Client: My target is a chromosome segregation ATPase from Reinekea, possibly just one domain of it: MPKQELKSLFQRLRDHLPEGEASAQQKMLMDHIQYHIHAVDEPDPVDQSLRQSVQTLIEDLESDHPKSAAVAKNILETLAAIGI

My starting design is a 94-residue minibinder: NSLSKPYRRLDLLVNMFEELKREVERRLREGFEDEEEKREFIRRAEERLEFYKEMVRVFRRENPHERFSEEERRMLRRIERLIREVERLIRELQ

The predicted pose of the binder on its target:
Amino acid sequence: MPKQELKSLFQRLRDHLPEGEASAQQKMLMDHIQYHIHAVDEPDPVDQSLRQSVQTLIEDLESDHPKSAAVAKNILETLAAIGI
Amino acid sequence: NSLSKPYRRLDLLVNMFEELKREVERRLREGFEDEEEKREFIRRAEERLEFYKEMVRVFRRENPHERFSEEERRMLRRIERLIREVERLIRELQ
């Protein structure tokens, strides 16, 4: 469902952004997002920082990695669909 | 959005530390079922704290201080305070 869709989208994001192409901040943002995606079915702690992290990553990726940015936008839309 | 890129990164960092602080404060008030749960929570809280501190270090390396606005400098000072507060709260759990 939405959690499984988020995990699939995040794996695609990771696949489109090879380790050598990602900046240190981008890698750390991705790790933070991954951590919180695993917690998304818990009732309380889906927080503003998850959405902010995805938005920050989109902004970082748009110029140089438009396909990766598009996947991140799908993640943001999926979060919105579940009320995050 | 007219907000600068450093501002948006600092706002995210502040929120990450504030989230961690609130989680530790909640556990301080509510307690744990047993010692194993407490040790695991502390271990994970320490890992998150160190991860967020590394994000701050990378941010500083990539954004020279002399180019920050007054508000951005205030956010950095808030982050430094939050780090100390979370460290204190984790010690209180132990």

Where do they meet?

Consultant: Two binder helices lie across a mostly helical site. On helix 1, K5, R8 and R9 form salt bridges with the target's E59 or D60, while D11 and N15 hydrogen-bond to its Q52. Binder L12 and M16 supply nonpolar contacts, and E19 sits by the target loop carrying D47. On helix 2, F51, E54 and M55 gather around target M28.

Every structure and binding outcome here is a prediction from a modelled interface, not a measurement.

Client: Binder E19 hydrogen-bonds to target S49 beside the like-charged D47, and binder V58 rests on target A24 and Q25. Does E19H+V58Y raise, lower or preserve binding?

Consultant: It lowers predicted binding. The mutant has no reliable docked arrangement, so contacts can't explain the loss, and this pair doesn't separate the two swaps. The starting sequence remains our working design, the one each mutant is built on.

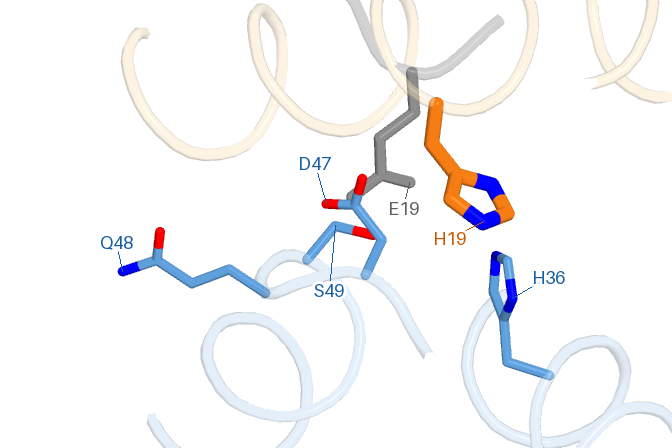
E19H is shown near target H36, D47, Q48 and S49, with the old side chain gray, the new one orange and target residues blue. Here and below, any dashes link polar atoms that lie close in one sampled model; the description keeps to bonds found in a majority of the models.

Client: Binder F51 lies against target M28, D31 and H32. Is the F51Y mutant a weaker or stronger partner?

Consultant: Apparently neither, in the model. Tyrosine hydrogen-bonds to target D31 and the M28 backbone but loses the packing against H32. The new bonds may merely offset that loss and the cost of taking a hydroxyl out of water. F51 stays.

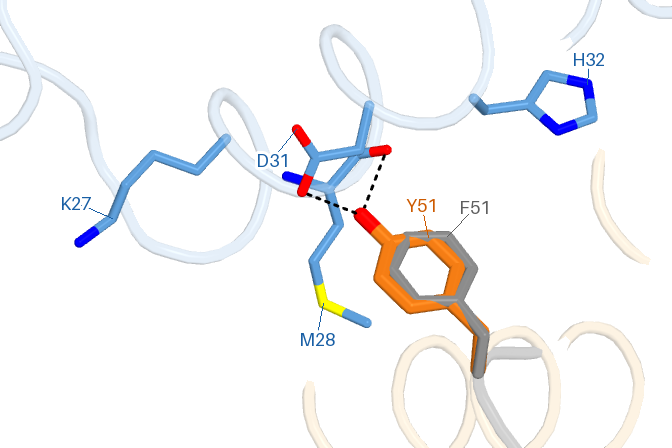
F51Y is shown with target M28, D31 and H32.

Client: Binder L12 touches target S49, Q52 and S53. Would L12F compromise the hold?

Consultant: Unlikely; the predicted hold stays about the same. The ring reaches target L29 and leaves S49. Binder Y52 gains a hydrogen bond to target H32, and binder M55 meets L29, but binder D11 loses its bond to target Q52. It looks like an even trade, and L12 stays.

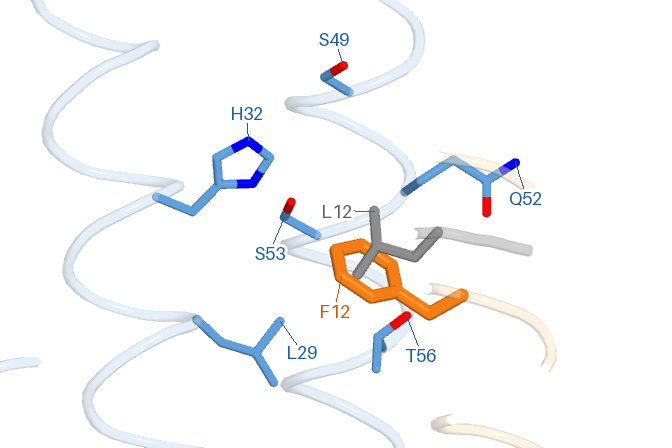
L12F is shown with target L29, S49, Q52 and S53.

Client: Binder R9 hydrogen-bonds to target Q25, touches T56 and forms a salt bridge with D60. What is the impact of R9F?

Consultant: Predicted binding strength increases, and R9F enters the working design. Phenylalanine rests only against target Q25, and binder E19 stops packing against target D47, so the contacts don't explain the gain. Perhaps a ring suits this spot better than a flexible, charged chain.

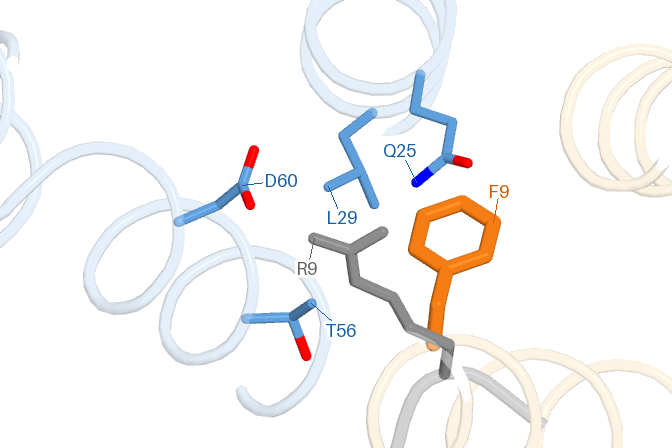
R9F is shown with target Q25, L29, T56 and D60.

Client: With binder F9 now against target Q25, how is binding affected by F9W?

Consultant: Very positively, the model predicts. Tryptophan spans target Q25, L29, T56 and D60 and hydrogen-bonds to D60. Binder L12 also reaches L29, though binder E62 loses a bond to the target's A24 backbone. The indole probably succeeds by combining a broad surface with an NH donor for the carboxylate. W9 is carried forward.

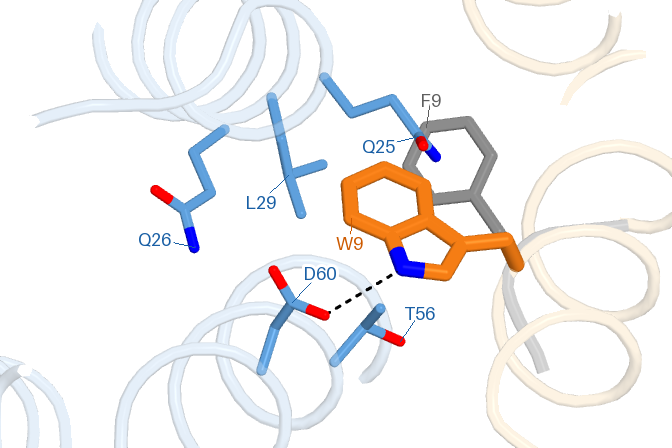
F9W is shown with target Q25, L29, T56 and D60.

Client: Does F51E, replacing the binder ring that covers target M28, D31 and H32, raise, lower or preserve binding?

Consultant: It lowers computed binding. Glutamate only grazes M28 and H32. It gives up the ring's packing and brings negative charge near target D31, both plausible costs. The working design keeps F51.

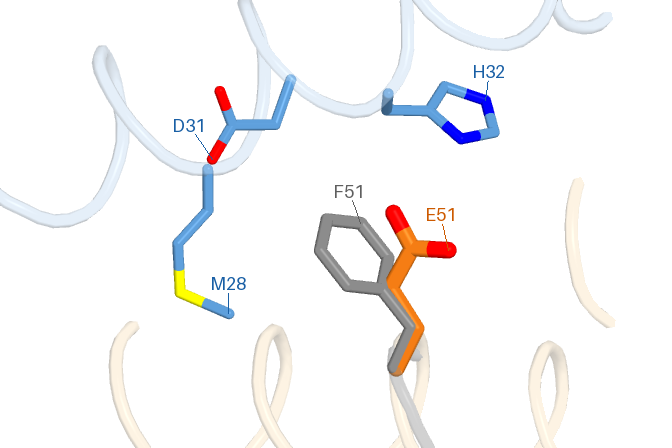
F51E is shown with target M28, D31 and H32.

Client: Binder E19 lies against target D47 and bonds to the backbone of Q48 and S49, while binder E62 touches target Q25. Is E19K+E62M a weaker or stronger partner?

Consultant: Far weaker, it appears from the prediction, so neither swap stays. K19 forms a salt bridge with D47 but lacks the backbone bonds. M62 still touches Q25, while binder N63 loses its hydrogen bond there. The lost bonds may outweigh the new charge pair, though neither swap can be blamed alone.

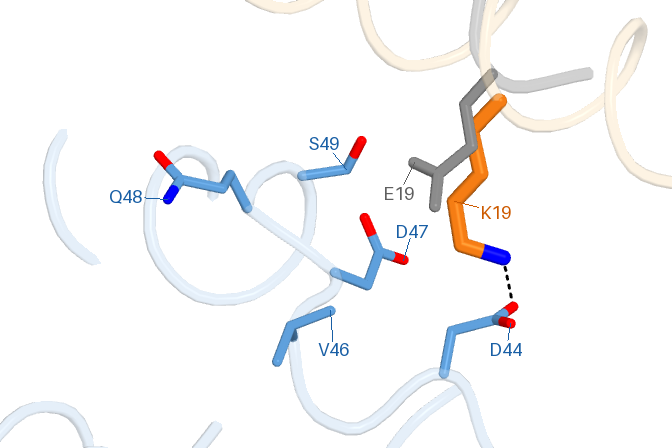
E19K is shown with target D47, Q48 and S49.

Client: Binder E23, on helix 1, has no lasting contact with the target. Would E23K compromise the hold?

Consultant: Unlikely; the hold is predicted to tighten. K23 forms a salt bridge with target D47. Reversing this charge probably complements the acidic loop without sacrificing an existing contact. E23K joins the working design.

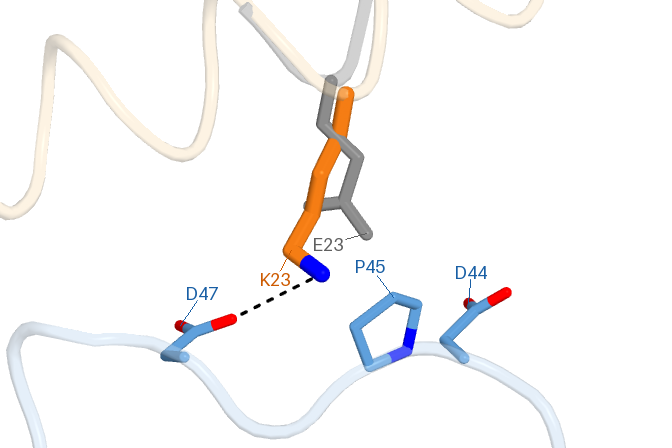
E23K is shown with target D44, P45 and D47.

Client: Binder M55 nestles against target M28 and L29. What does M55W do to binding strength?

Consultant: It decreases in the model. Tryptophan keeps both contacts and adds target H32. Binder F59 now meets target Q25, but binder N63 loses its bond to that residue. The extra bulk may shift helix 2, so more contact need not mean a better fit. M55 stays.

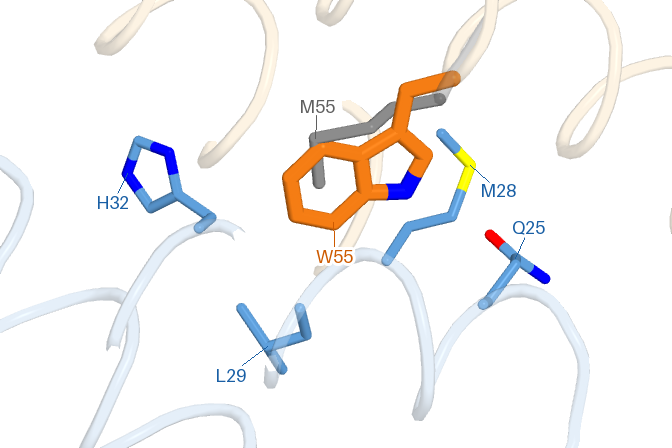
M55W is shown with target Q25, M28, L29 and H32.

Client: Binder M16 leans on target H32. How is binding affected by M16S?

Consultant: Very negatively, by prediction. Serine hardly reaches target H32 or S49, and binder W9, L12 and M55 lose packing against target D60, T56 and L29, respectively. Methionine seems to fill space that helps seat the surrounding interface, and it is retained.

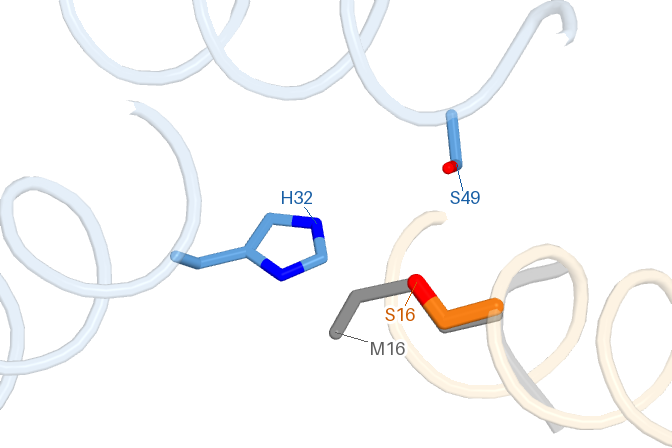
M16S is shown with target H32 and S49.

Client: Binder V58 now touches target A24, Q25 and M28. Does V58Y on its own raise, lower or preserve binding?

Consultant: It lowers predicted binding sharply. Tyrosine keeps A24 and Q25 but loses M28. Binder N63 also loses its bond to target Q25, and binder W9 its packing against target D60. The ring is probably too large here, which may also have hurt E19H+V58Y. V58 stays.

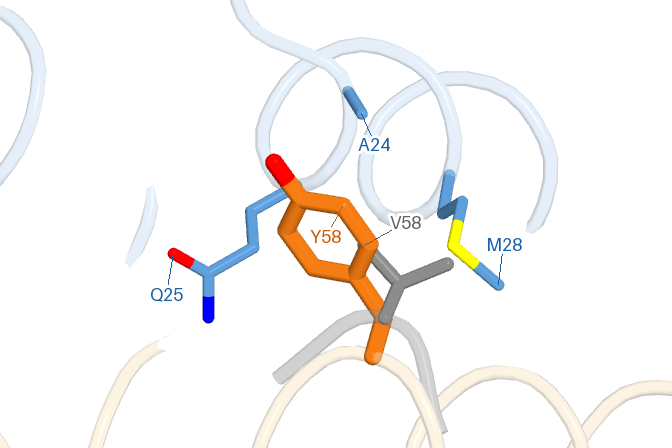
V58Y is shown with target A24, Q25 and M28.

Client: Binder E19 sits by target D47 and hydrogen-bonds to Q48 and S49, while binder F59 just brushes target Q25. Is E19Y+F59V a weaker or stronger partner?

Consultant: Much weaker, the model suggests. Y19 bonds to the target backbone at P45, V46 and D47, and V59 still only brushes Q25. Binder K23 switches its salt bridge from target D47 to D44, while binder M55 and N63 lose their links to target L29 and Q25. Tyrosine may reposition the binder, or the smaller valine may undermine helix 2; the pair can't tell us which. Neither is kept.

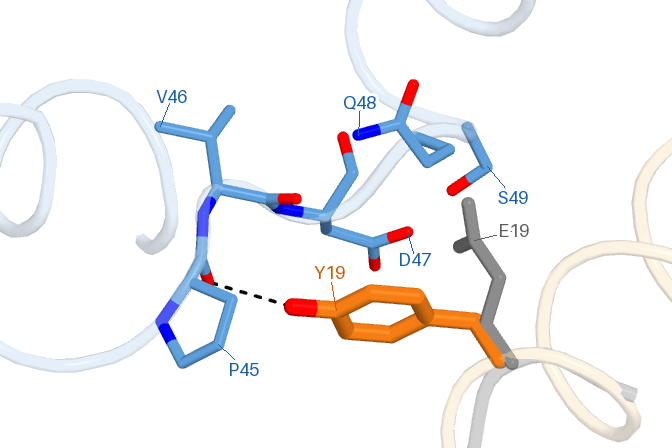
E19Y is shown with target P45, V46, D47 and Q48.

Client: Binder E19 still has those bonds beside target D47, and P64, in a binder loop, makes no regular target contact. What is the impact of E19I+P64R?

Consultant: Computed binding strength increases, and both swaps enter the working design. I19 lies against target Q48 and S49, while R64 finds no consistent partner on the target. Isoleucine may relieve repulsion from D47, and arginine may add distant attraction to an acidic site, but neither can take the credit alone.

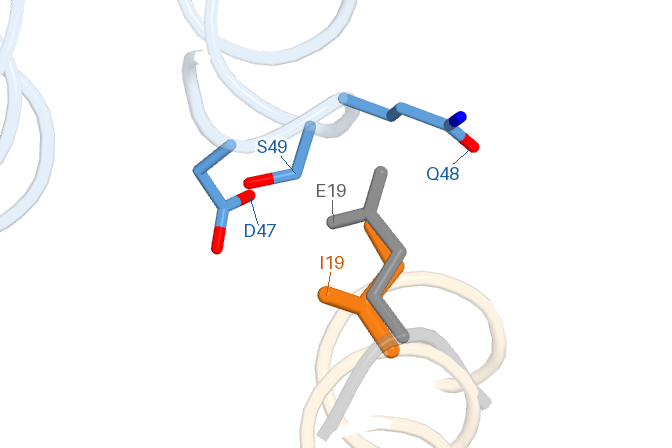
E19I is shown with target D47, Q48 and S49.

Client: Would V58N compromise the hold, given that the binder's valine sits against target A24, Q25 and M28?

Consultant: Yes, the prediction is a weaker hold. Asparagine only skims those residues. Binder E62 gains a bond to the target's Q25 backbone, while binder N63 loses its bond to Q25. Taken with V58Y, this suggests the position needs something both compact and nonpolar. V58 remains.

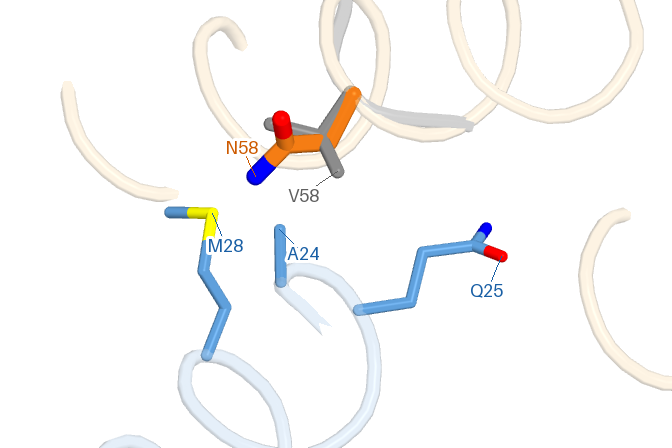
V58N is shown with target A24, Q25 and M28.

Client: Binder M16 contacts target H32, and binder I19 contacts target Q48 and S49. How is binding affected by M16I+I19E?

Consultant: It isn't, really, in the model. I16 keeps the H32 contact, and the restored E19 bonds to S49 while again sitting near the negative D47. Isoleucine may supply the nonpolar bulk that serine lacked at 16, although the swaps could be offsetting each other. This also cautions against crediting I19 alone for the earlier gain. The working design is unchanged.

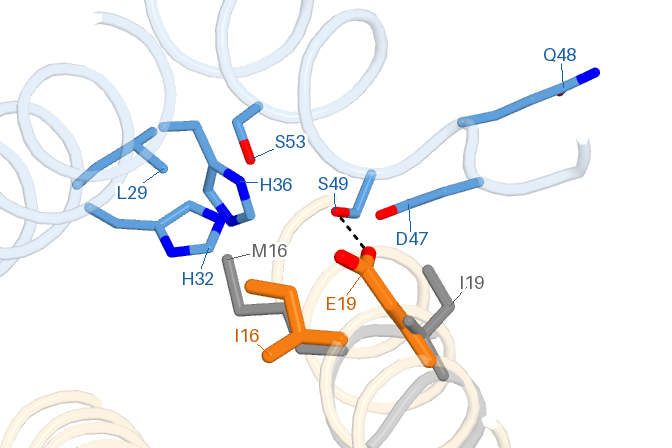
M16I and I19E are shown with target H32, D47, Q48 and S49.

Client: F51L puts leucine where the binder's ring meets target M28, D31 and H32. Is that mutant a weaker or stronger partner?

Consultant: Far weaker, according to the prediction. Leucine keeps only H32, and binder W9 loses its hydrogen bond to target D60. Being hydrophobic is apparently not enough; the ring's flat shape and reach probably matter. F51 stays.

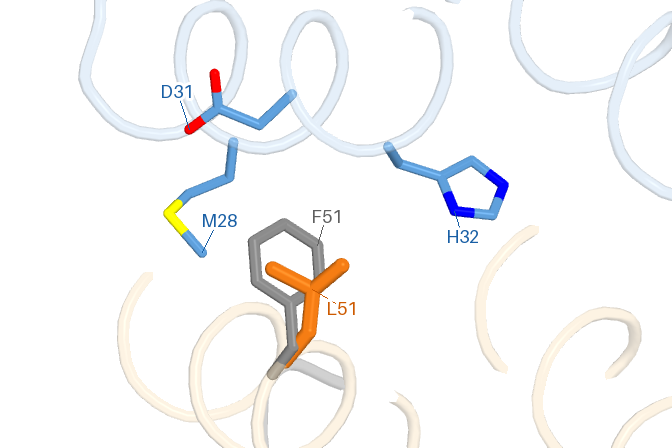
F51L is shown with target M28, D31 and H32.

Client: Binder W9 covers target Q25, L29 and T56 and bonds to D60, while binder E54 touches target M28. Would W9S+E54M compromise the hold?

Consultant: Yes, the predicted hold is severely compromised. No dependable bound arrangement emerges, so there are no new contacts to interpret. Losing the indole is the likely cause given the F9W result, but E54M may contribute. Neither is adopted.

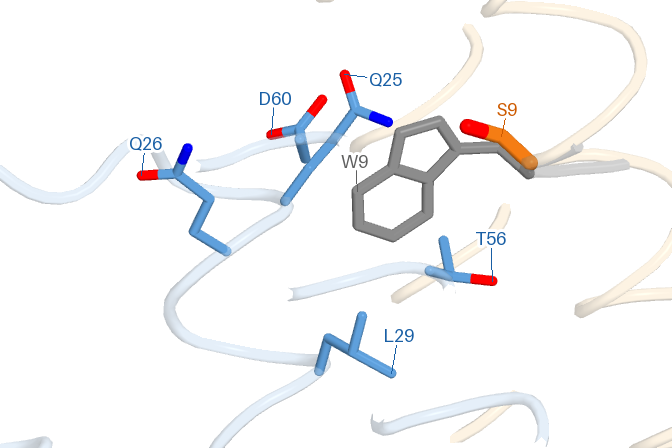
W9S is shown with the mutant laid onto the earlier design's pose, near target Q25, L29, T56 and D60.

Client: What does F51N do to binding strength, with an amide replacing the binder's ring against target M28, D31 and H32?

Consultant: Predicted strength decreases greatly. Asparagine makes only a glancing contact with M28 and is probably too short and polar to cover this patch. Of the replacements at 51, only the aromatic tyrosine matches phenylalanine. F51 is retained.

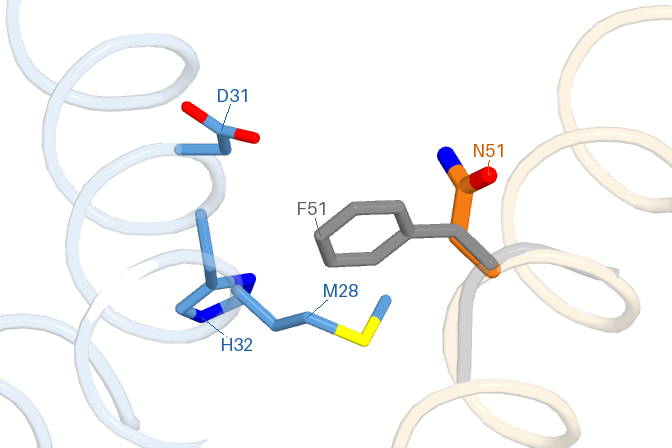
F51N is shown with target M28, D31 and H32.

Client: Which design comes out best overall?

Consultant: The working design carrying R9W+E19I+E23K+P64R, with W9 reached by way of F9. Its predicted binding is far better than the start's, and its interface is modelled with confidence.

Its sequence is: NSLSKPYRWLDLLVNMFEILKRKVERRLREGFEDEEEKREFIRRAEERLEFYKEMVRVFRRENRHERFSEEERRMLRRIERLIREVERLIRELQ

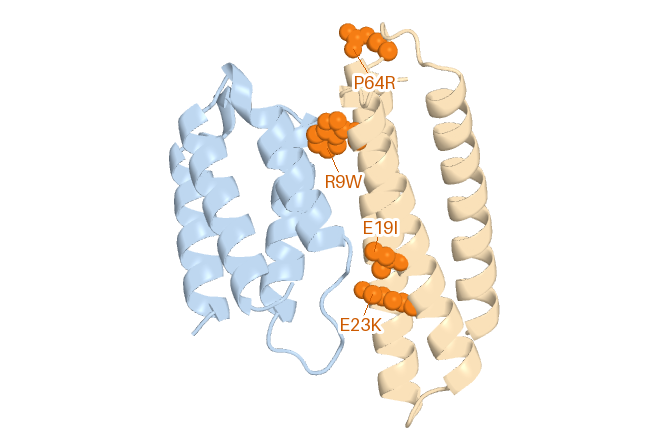
The final complex is shown with the target pale blue, the binder pale orange and the side chains that differ from the start as orange spheres.

Client: So what does this target want from a binder?

Consultant: The predictions favor two aromatic anchors. One is tryptophan at binder position 9, covering target Q25, L29 and T56 and bonding to D60. The other is phenylalanine or tyrosine at 51, over target M28 and D31. Around them, they favor nonpolar binder residues of suitable size: leucine or phenylalanine at 12, methionine or possibly isoleucine at 16, methionine at 55 and compact valine at 58.

By the target's acidic loop, they favor lysine at binder position 23, paired with target D47. Binder I19 and R64 are supported only as a pair. The bond from binder N63 to target Q25 may be worth preserving, since several poorer mutants lose it, though none isolates its role.

The predictions argue against removing the ring at binder position 51, shrinking 16 to serine, adding bulk at 55 or 58, making 58 polar and, probably, giving up W9. They also give little reason to pursue a new contact that disturbs the ones already in place.